# Fitting a Two-Helix Minibinder to a Helical Target

The target was a heptad repeat-containing protein from Jiangella. Its sequence is rich in alanine, leucine and valine, broken up by serine, threonine and scattered charges, and the modelled site is mostly helical. Such a surface poses a mixed problem. Greasy patches reward a binder that buries matching side chains, but the polar and charged residues around them lose their contact with water on binding and need suitable partners.

Target sequence: MRPRVFALAAALVLLAGCSSEESAETQWADGVCSAWNELSSDLRGVTDGLNVDSLSPEALDQLSSEITDRVDAVQASAENLAEAIADTPEGADQAIENAQQELGDEADDVRAGLDATGQAVQSLSGATTGQDITSALSDAQAALTQTGQALGTLGDTVAGYLSAADDTLRQAFDDAQSCQQTRTGGTSS

The binder was a 65-residue minibinder with two helices, called here the first and second helix.

Starting binder sequence: DREEDIREILKIVRKLIEYVDELAETSGDDALEIIKEAAKLLVLAEKLAEFMLIIERIEKKFRRR

A model of the two together, with the target as the first chain:
Amino acid sequence: MRPRVFALAAALVLLAGCSSEESAETQWADGVCSAWNELSSDLRGVTDGLNVDSLSPEALDQLSSEITDRVDAVQASAENLAEAIADTPEGADQAIENAQQELGDEADDVRAGLDATGQAVQSLSGATTGQDITSALSDAQAALTQTGQALGTLGDTVAGYLSAADDTLRQAFDDAQSCQQTRTGGTSS
Amino acid sequence: DREEDIREILKIVRKLIEYVDELAETSGDDALEIIKEAAKLLVLAEKLAEFMLIIERIEKKFRRR
């Protein structure tokens, strides 16, 4: 038991056995899931408060600017997720090192897809013909498909660690509160 | 909630399609700039719909554990 000093039968505060001295692996897993949750929140937030009451040039410009700012937040959250994945504890178990490499590769795929989407949107700024616009939309759709597949793979991988066969990997993700918040309904008041 | 977000995205896309159709009858440099902005919004709207569906699926997997 990681907090051995808590072999006390203080079962009345038994949940404290998890909280007084989290393993470094659990702290890493918590960082990964926390970054995933922020990425998910930023993706949901892209449409918050948007109004499409008018399609005048001014309203479209304002709407485009607002969406662009929120997509930039998504990109920043994806970079933060990659940093959290990379920040494994020293001397981590081999299963943790394998998970870091797997998640890192998948986060790189997410970032590549977001970069390709940004490049396609940028090509709209240079468009001078309807065919230029159609080509840019096709490129953006391909990049969005790539990004969505990468996001799906990354999220599936994290969720799968909750039932991993390796005890250290499974326990790290199972004990991490950020990984469990949607499973138990959360305890936020 | 996710379904409401998806419906709002589709409403935006539908409005942009109508606007692009209207602009097809408009001439001049201003029409091209409006078409470019509408195209950017279409790309973003489709991206959001795809991402929201993926996130909903993954959150369901977290709950199944």
């Amino acid at each position: 038991m990681r907090p051995r000093v808590f072999a006390l039968a203080a079962a009345l505060v038994l949940l404290a056995g998890c909280s007084s001295e989290e393993s470094a692996e659990t702290q890493w897993a918590d960082g990964v899931c926390s970054a995933w949750n922020e990425l998910s929140s930023d993706l949901r937030g892209v449409t918050d408060g948007l109004n499409v009451d008018s399609l005048s040039p001014e309203a479209l410009d304002q709407l485009s600017s607002e969406i662009t700012d929120r997509v930039d937040a998504v990109q920043a959250s994806a970079e933060n997720l990659a940093e959290a994945i990379a920040d494994t504890p020293e001397g981590a178990d081999q299963a943790i090192e394998n998970a870091q490499q797997e998640l890192g590769d998948e986060a790189d795929d997410v970032r590549a897809g977001l970069d390709a989407t940004g490049q396609a949107v940028q090509s709209l700024s240079g468009a001078t013909t309807g065919q230029d616009i159609t080509s840019a939309l096709s490129d953006a759709q391909a990049a969005l498909t790539q990004t969505g597949q990468a996001l799906g793979t990354l999220g599936d991988t994290v969720a799968g660690y909750l039932s991993a066969a390796d005890d250290t990997l499974r326990q790290a993700f199972d004990d991490a509160q950020s990984c469990q918040q949607t499973r138990t309904g959360g305890t936020s008041s | 909630d996710r379904e409401e977000d998806i419906r709002e995205i589709l409403k935006i896309v539908r409005k942009l399609i109508e606007y692009v159709d209207e602009l097809a009858e408009t001439s001049g440099d201003d029409a091209l700039e409006i078409i470019k902005e509408a195209a950017k919004l279409l790309v973003l709207a489709e991206k959001l719909a795809e991402f929201m569906l993926i996130i909903e699926r993954i959150e369901k997997k977290f709950r199944r554990r």

Every structure below was modelled, and every verdict on binding rests on computed interface scores, not on experiment. The starting design had no reliable modelled placement on the target, so its contacts could not be read.

## The rims of both helices

The first design carried four mutations: D21->K on the first helix, E37->N and K61->E on the second, and R65->K in the tail. Its target affinity was predicted to be higher than the starting design's, and it became the best design so far. In the new model, K21 lay against the target's T134 and L137 and hydrogen-bonded to S138 and Q141. N37 sat on the target's L60, K65 on L162, and E61 only grazed D156 and A159. Replacing an acid with a long, basic side chain probably suited the polar S138 and Q141, but the four mutations came together and none can be credited alone.

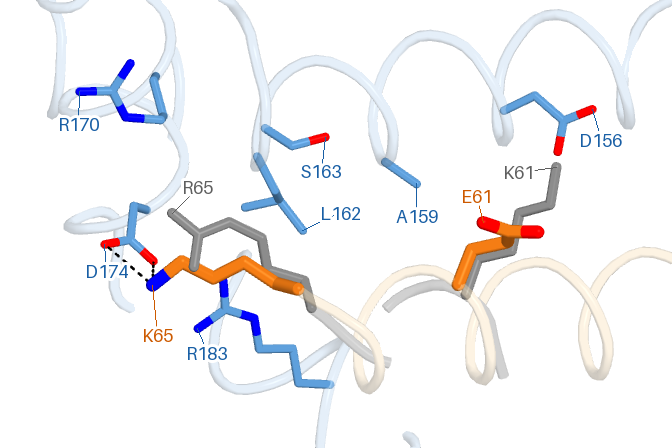
Close-up of R65->K and K61->E, with the old side chains in gray, the new ones in orange and the target's residues, including D156, A159 and L162, in blue. Each close-up shows one of several predicted models, with close polar atoms joined by dashes; the text counts only contacts that most of the models share.

## The buried side of the second helix

The next design combined L32->T, I35->V, I54->L and F62->Q, all on the second helix. It behaved as a badly compromised binder in the prediction, so the best design so far was kept. Before the change, L32 touched the target's T129 and I133, I35 touched I133, and I54 touched G148 and L151. F62 was buried among V158, A159, L162, T182 and R183. The variant had no reliable placement, so its new contacts are unknown. Two of the four mutations put polar groups where greasy ones had been, a likely part of the problem, though the set cannot be untangled.

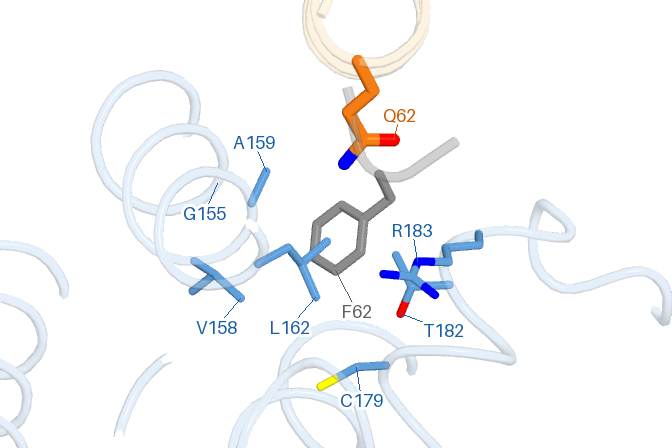
Close-up of F62->Q, with the variant laid onto the earlier design's pose, near the target's V158, A159, L162 and R183.

M52->H and I55->V came next, also on the second helix. Scored against the target, the pair showed essentially no predicted change in affinity, and it was not carried forward. M52 had made no steady contact, while H52 rested on the target's R44. V55 kept I55's contacts with the target's S40 and L43 and also reached R44. Valine is smaller than isoleucine but just as greasy, which may be why the swap was tolerated.

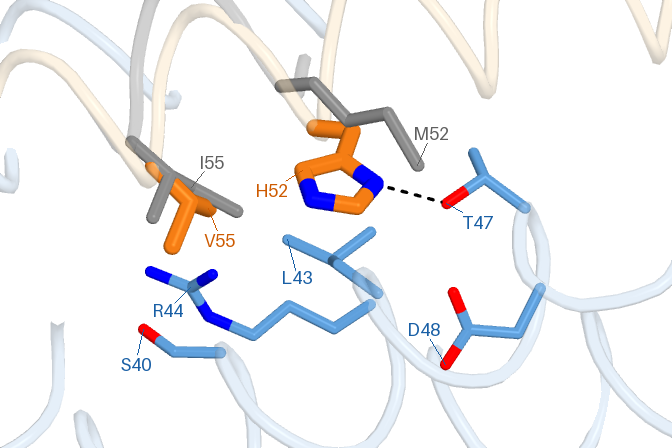
Close-up of I55->V and M52->H, near the target's S40, L43 and R44.

A further design paired K21->H on the first helix with F62->H near the end of the second. Its interface was predicted to be likely worse than that of the best design so far, which stayed in place. K21 had been hydrogen-bonded to the target's S138 and Q141, and F62 had filled its greasy pocket around L162. With no reliable placement for the variant, neither loss can be weighed separately. Histidine is more polar than phenylalanine, so it was probably a poorer fit for that pocket.

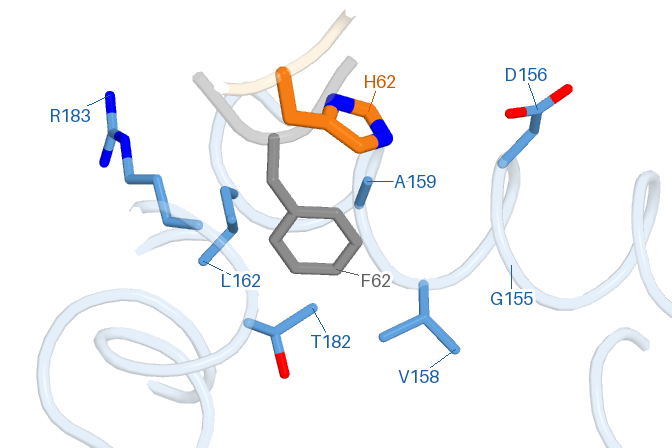
Close-up of F62->H, near the target's V158, A159, L162 and R183.

The same pocket was changed again by F62->Y, this time alongside E25->D on the first helix. Against the best design so far, this one was predicted to be weaker, and it was dropped. E25 had made only light contact with the target's G130 and T134, whereas F62 was well buried. The variant again lacked a reliable placement. Tyrosine keeps the aromatic ring but adds a hydroxyl, which may have been unwelcome among greasy neighbors. The accompanying E25->D keeps that from being certain.

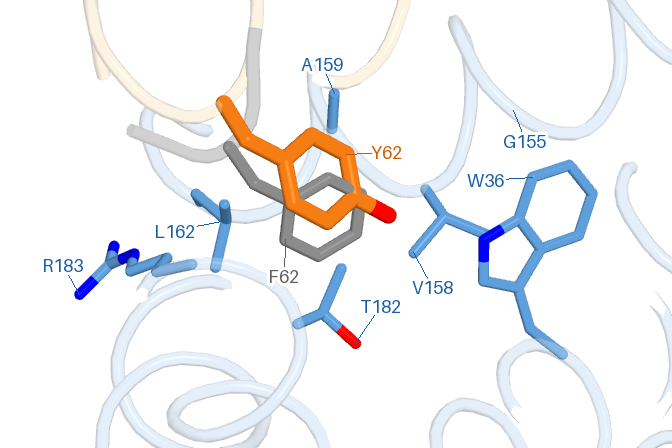
Close-up of F62->Y, near the target's W36, V158, A159 and L162.

## The middle of the second helix

K40->R and L41->M were then swapped into the best design so far. Together they were predicted to leave binding about the same, and neither was kept. K40 had packed against the target's L124 and S125 and hydrogen-bonded to S125. R40 kept that hydrogen bond but leaned on V121 instead. M41 held on to the target's L63 and let go of L60. Both mutations preserved the general character of the side chain, positive in one case and greasy in the other, which fits the small effect.

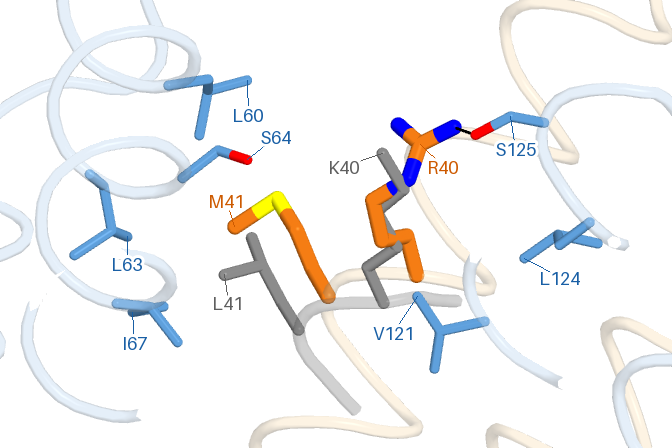
Close-up of K40->R and L41->M, near the target's L60, L63, V121, L124 and S125.

E56->D was tested by itself. The predicted target affinity was similar to that of the best design so far, and the mutation was not carried forward. E56 formed a salt bridge with the target's R44, and D56 formed one too. The charge was evidently what the model preserved here, and the shorter side chain could still deliver it.

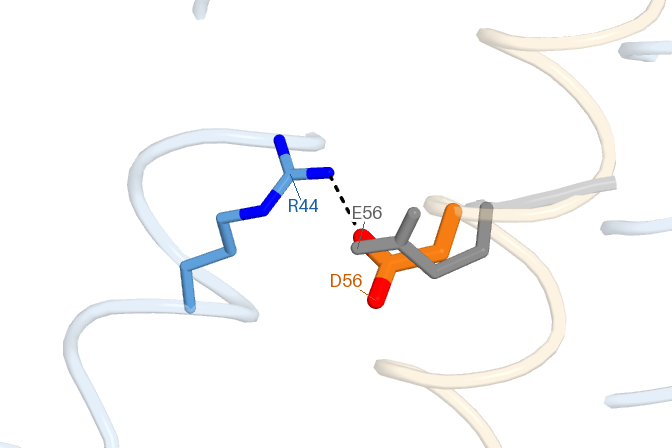
Close-up of E56->D, facing the target's R44.

E56->D then returned together with L32->V. This design behaved as a binder roughly equivalent to the best so far, by prediction, and was set aside. D56 kept its salt bridge with the target's R44. V32 only brushed A127 and I133, where L32 had packed against T129 and I133. Elsewhere, V43 gained contact with the target's L137 and Q141, while K21 lost its hydrogen bond to S138. Valine is smaller than leucine but still greasy, so the thinner contact may have cost little.

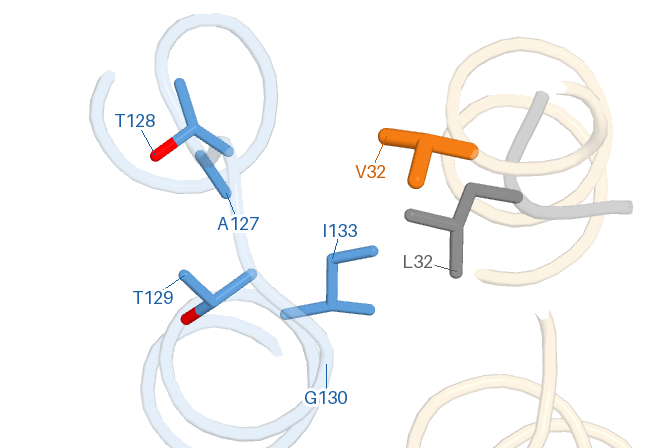
Close-up of L32->V, near the target's A127, T129 and I133.

The next design joined E25->D on the first helix with A39->R on the second. Scored against the target, it showed a large predicted loss in affinity, and the best design so far stood. A39 had nestled against the target's L124 and L137. The variant had no reliable placement. A large, charged arginine probably could not replace a small alanine beside two leucines, although E25->D was present too.

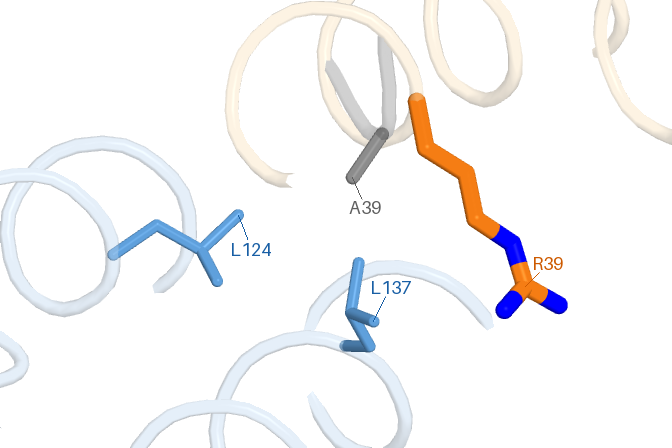
Close-up of A39->R, near the target's L124 and L137.

F51->G and I58->F were changed together on the second helix. The interface was predicted to be likely far worse than that of the best design so far, and both mutations were discarded. F51 had packed on the target's L43, T147, G148 and L151, and I58 on W36, G152 and G155. The variant lost its reliable placement. Glycine has no side chain to fill the space left by phenylalanine, a plausible source of loss, but the contribution of I58->F is hidden by the pairing.

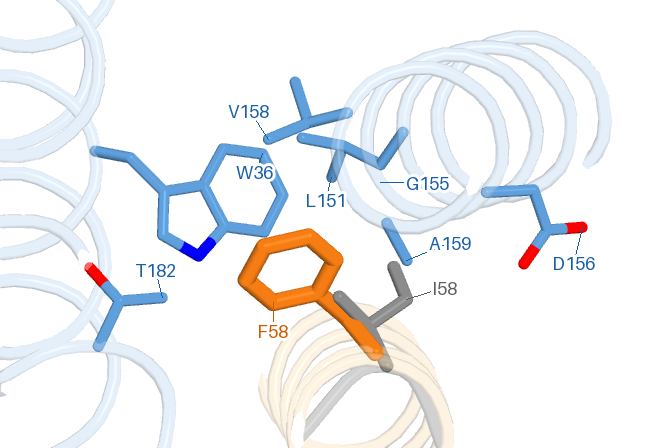
Close-up of I58->F, near the target's W36, L151 and G155.

I34->Y, also on the second helix, was tried alone. Compared with the best design so far, it was predicted to be about equivalent, and it was not kept. I34 had made no steady contact with the target, while Y34 reached P57. K40 and V43 also picked up contacts with the target's V121 and L137, as K21 lost its hydrogen bond to S138. The new aromatic contact probably added little on balance.

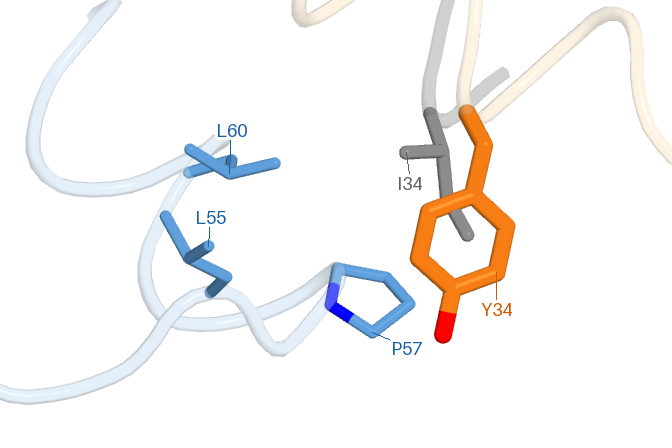
Close-up of I34->Y, near the target's L55, P57 and L60.

L41->V and A45->M were next swapped into the second helix. The pair was predicted to boost binding to the target, and both mutations were carried forward in a new best design. V41 stayed on the target's L60 and L63 and also touched S64 and I67. A45 had made no steady contact, but M45 packed on I67. The longer, greasy methionine probably helped to cover that isoleucine. The gain belongs to the pair, and it came even though K21 lost its hydrogen bond to S138.

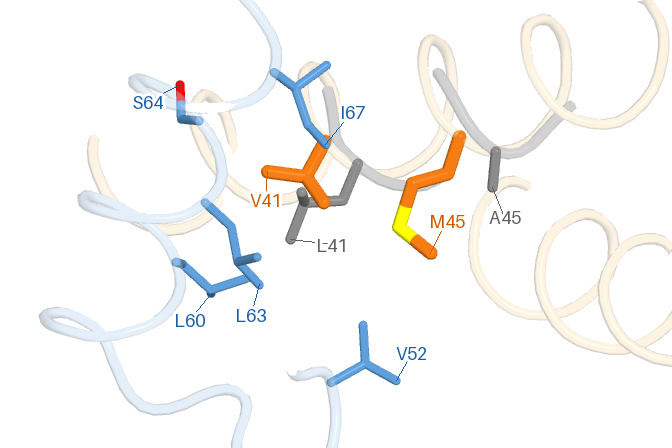
Close-up of L41->V and A45->M, near the target's L60, L63, S64 and I67.

## The first helix and its neighbor

I9->K was a single mutation on the first helix. Its target affinity was predicted to be higher than that of the best design so far, and K9 was carried forward. I9 had made no steady contact, and K9 only skimmed the target's T47 and L50. N37 meanwhile lost its contact with S64. These slight changes do not really explain the improvement.

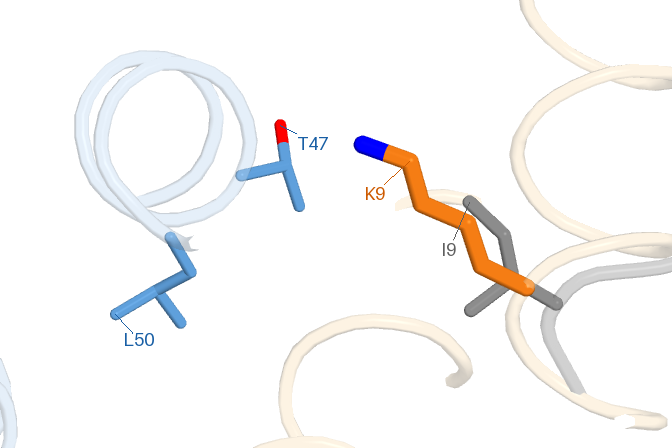
Close-up of I9->K, near the target's T47 and L50.

I6->V on the first helix was then combined with A39->G on the second. The design behaved as an improved binder in the prediction, and both mutations were kept in the new best design. V6 lightly touched the target's T47, where I6 had held nothing steadily. G39 kept only a faint contact with L137, having given up L124. Elsewhere, L16 gained the target's V52, K21 regained its hydrogen bond to S138, and I35 let go of I133. The smaller glycine may have allowed a closer fit, but the contacts do not say which mutation helped.

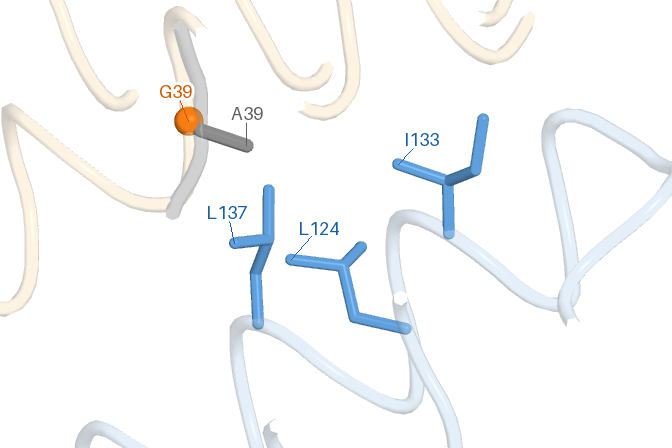
Close-up of A39->G, near the target's L124, I133 and L137.

## The long contact face of the second helix

F51->G reappeared, now with N37->K. Scored against the target, the pair showed a large predicted loss in affinity, and the best design so far was retained. K37 formed a salt bridge with the target's D61, where N37 had made a hydrogen bond. F51 had packed on L43, L144, T147, G148 and L151, while G51 barely met L43 and L151. The lost bulk and greasy contact probably outweighed the new charge pair.

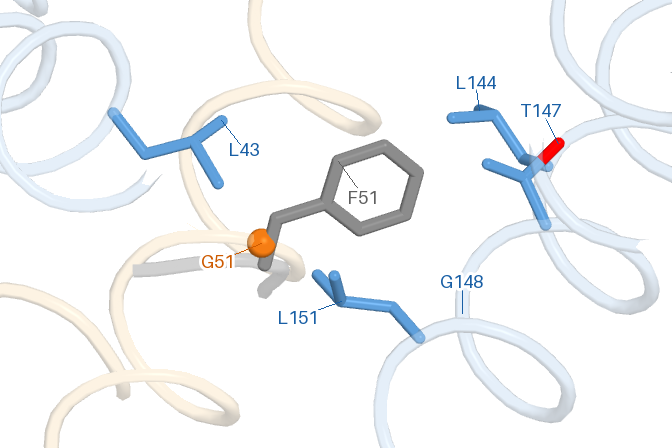
Close-up of F51->G, near the target's L43, L144, T147, G148 and L151.

E59->L was made alone on the second helix. Its interface was predicted to be likely much worse than that of the best design so far, and E59 was restored. E59 had hydrogen-bonded to the target's S40 and formed a salt bridge with R44. L59 could do neither. It packed on P57 as the whole binder shifted on the target, and L48 and F51 lost contacts too. Removing the negative charge that faced R44 is the likeliest reason.

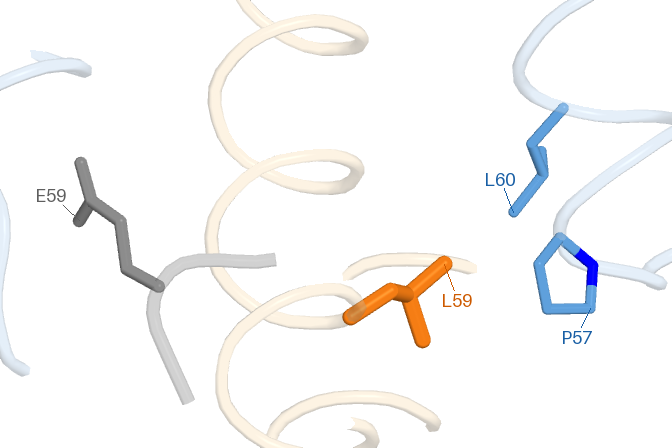
Close-up of E59->L, with the old binder laid onto the new pose, near the target's P57 and L60.

A38->K and I58->F were introduced together on the second helix. Next to the best design so far, the result was predicted to be much weaker, and neither mutation was kept. A38 had packed on the target's L60, and I58 on W36, G152 and G155. The variant had no reliable placement. A bulky phenylalanine may have been too large for the space beside the two glycines, but A38->K could also have contributed.

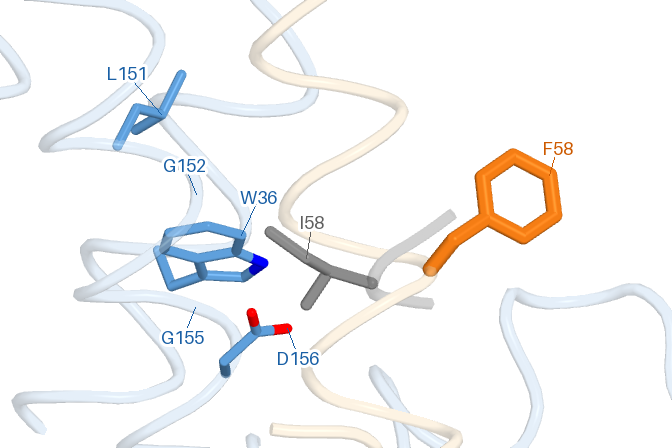
Close-up of I58->F, with the variant laid onto the earlier design's pose, near the target's W36, G152 and G155.

## The assembled interface

The overall best was the design that added I6->V and A39->G to the mutations already carried forward. It was predicted to bind far better than the starting design.

Best binder sequence: DREEDVREKLKIVRKLIEYVKELAETSGDDALEIIKNAGKVLVLMEKLAEFMLIIERIEKEFRRK

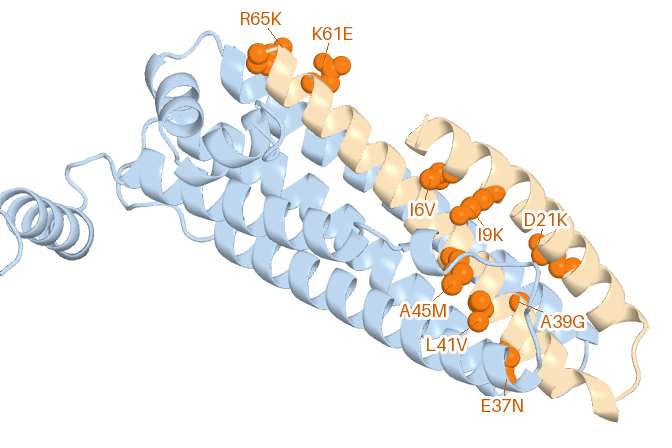
The whole complex, with the target in pale blue, the binder in pale orange and the side chains that differ from the start shown as orange spheres.

## What this target wants from a binder

The predictions favor a second helix that carries most of the interface on a continuous greasy face. F51 should stay large and greasy against the target's L43, L144 and L151, since both designs with glycine there fared far worse, though each held another mutation. F62 appears to want a purely greasy aromatic ring. Glutamine, histidine and tyrosine all came with losses, but never alone. I58 seems best left as isoleucine beside W36, G152 and G155, as both phenylalanine designs failed badly in company.

Some greasy positions looked more forgiving. Valine was tolerated at position 32 and at position 55, and it was part of a predicted gain at position 41, where methionine was also tolerated. At position 45, methionine offered useful reach toward the target's I67. Position 39 favors something small: glycine appeared in an improved pair, arginine in a much poorer one.

Charge matters most clearly at E59, facing the target's S40 and R44, because losing it alone was predicted to be very costly. At position 56, either acid served R44. On the first helix, K21 suits the target's S138 and Q141, and K9 was favored for reasons the contacts leave open.

What to avoid, then, is polar groups in the F62 pocket, empty space at F51, bulk at positions 39 and 58, and a greasy side chain in place of E59. A new salt bridge, like the one K37 made with the target's D61, should not be expected to make up for a lost greasy anchor.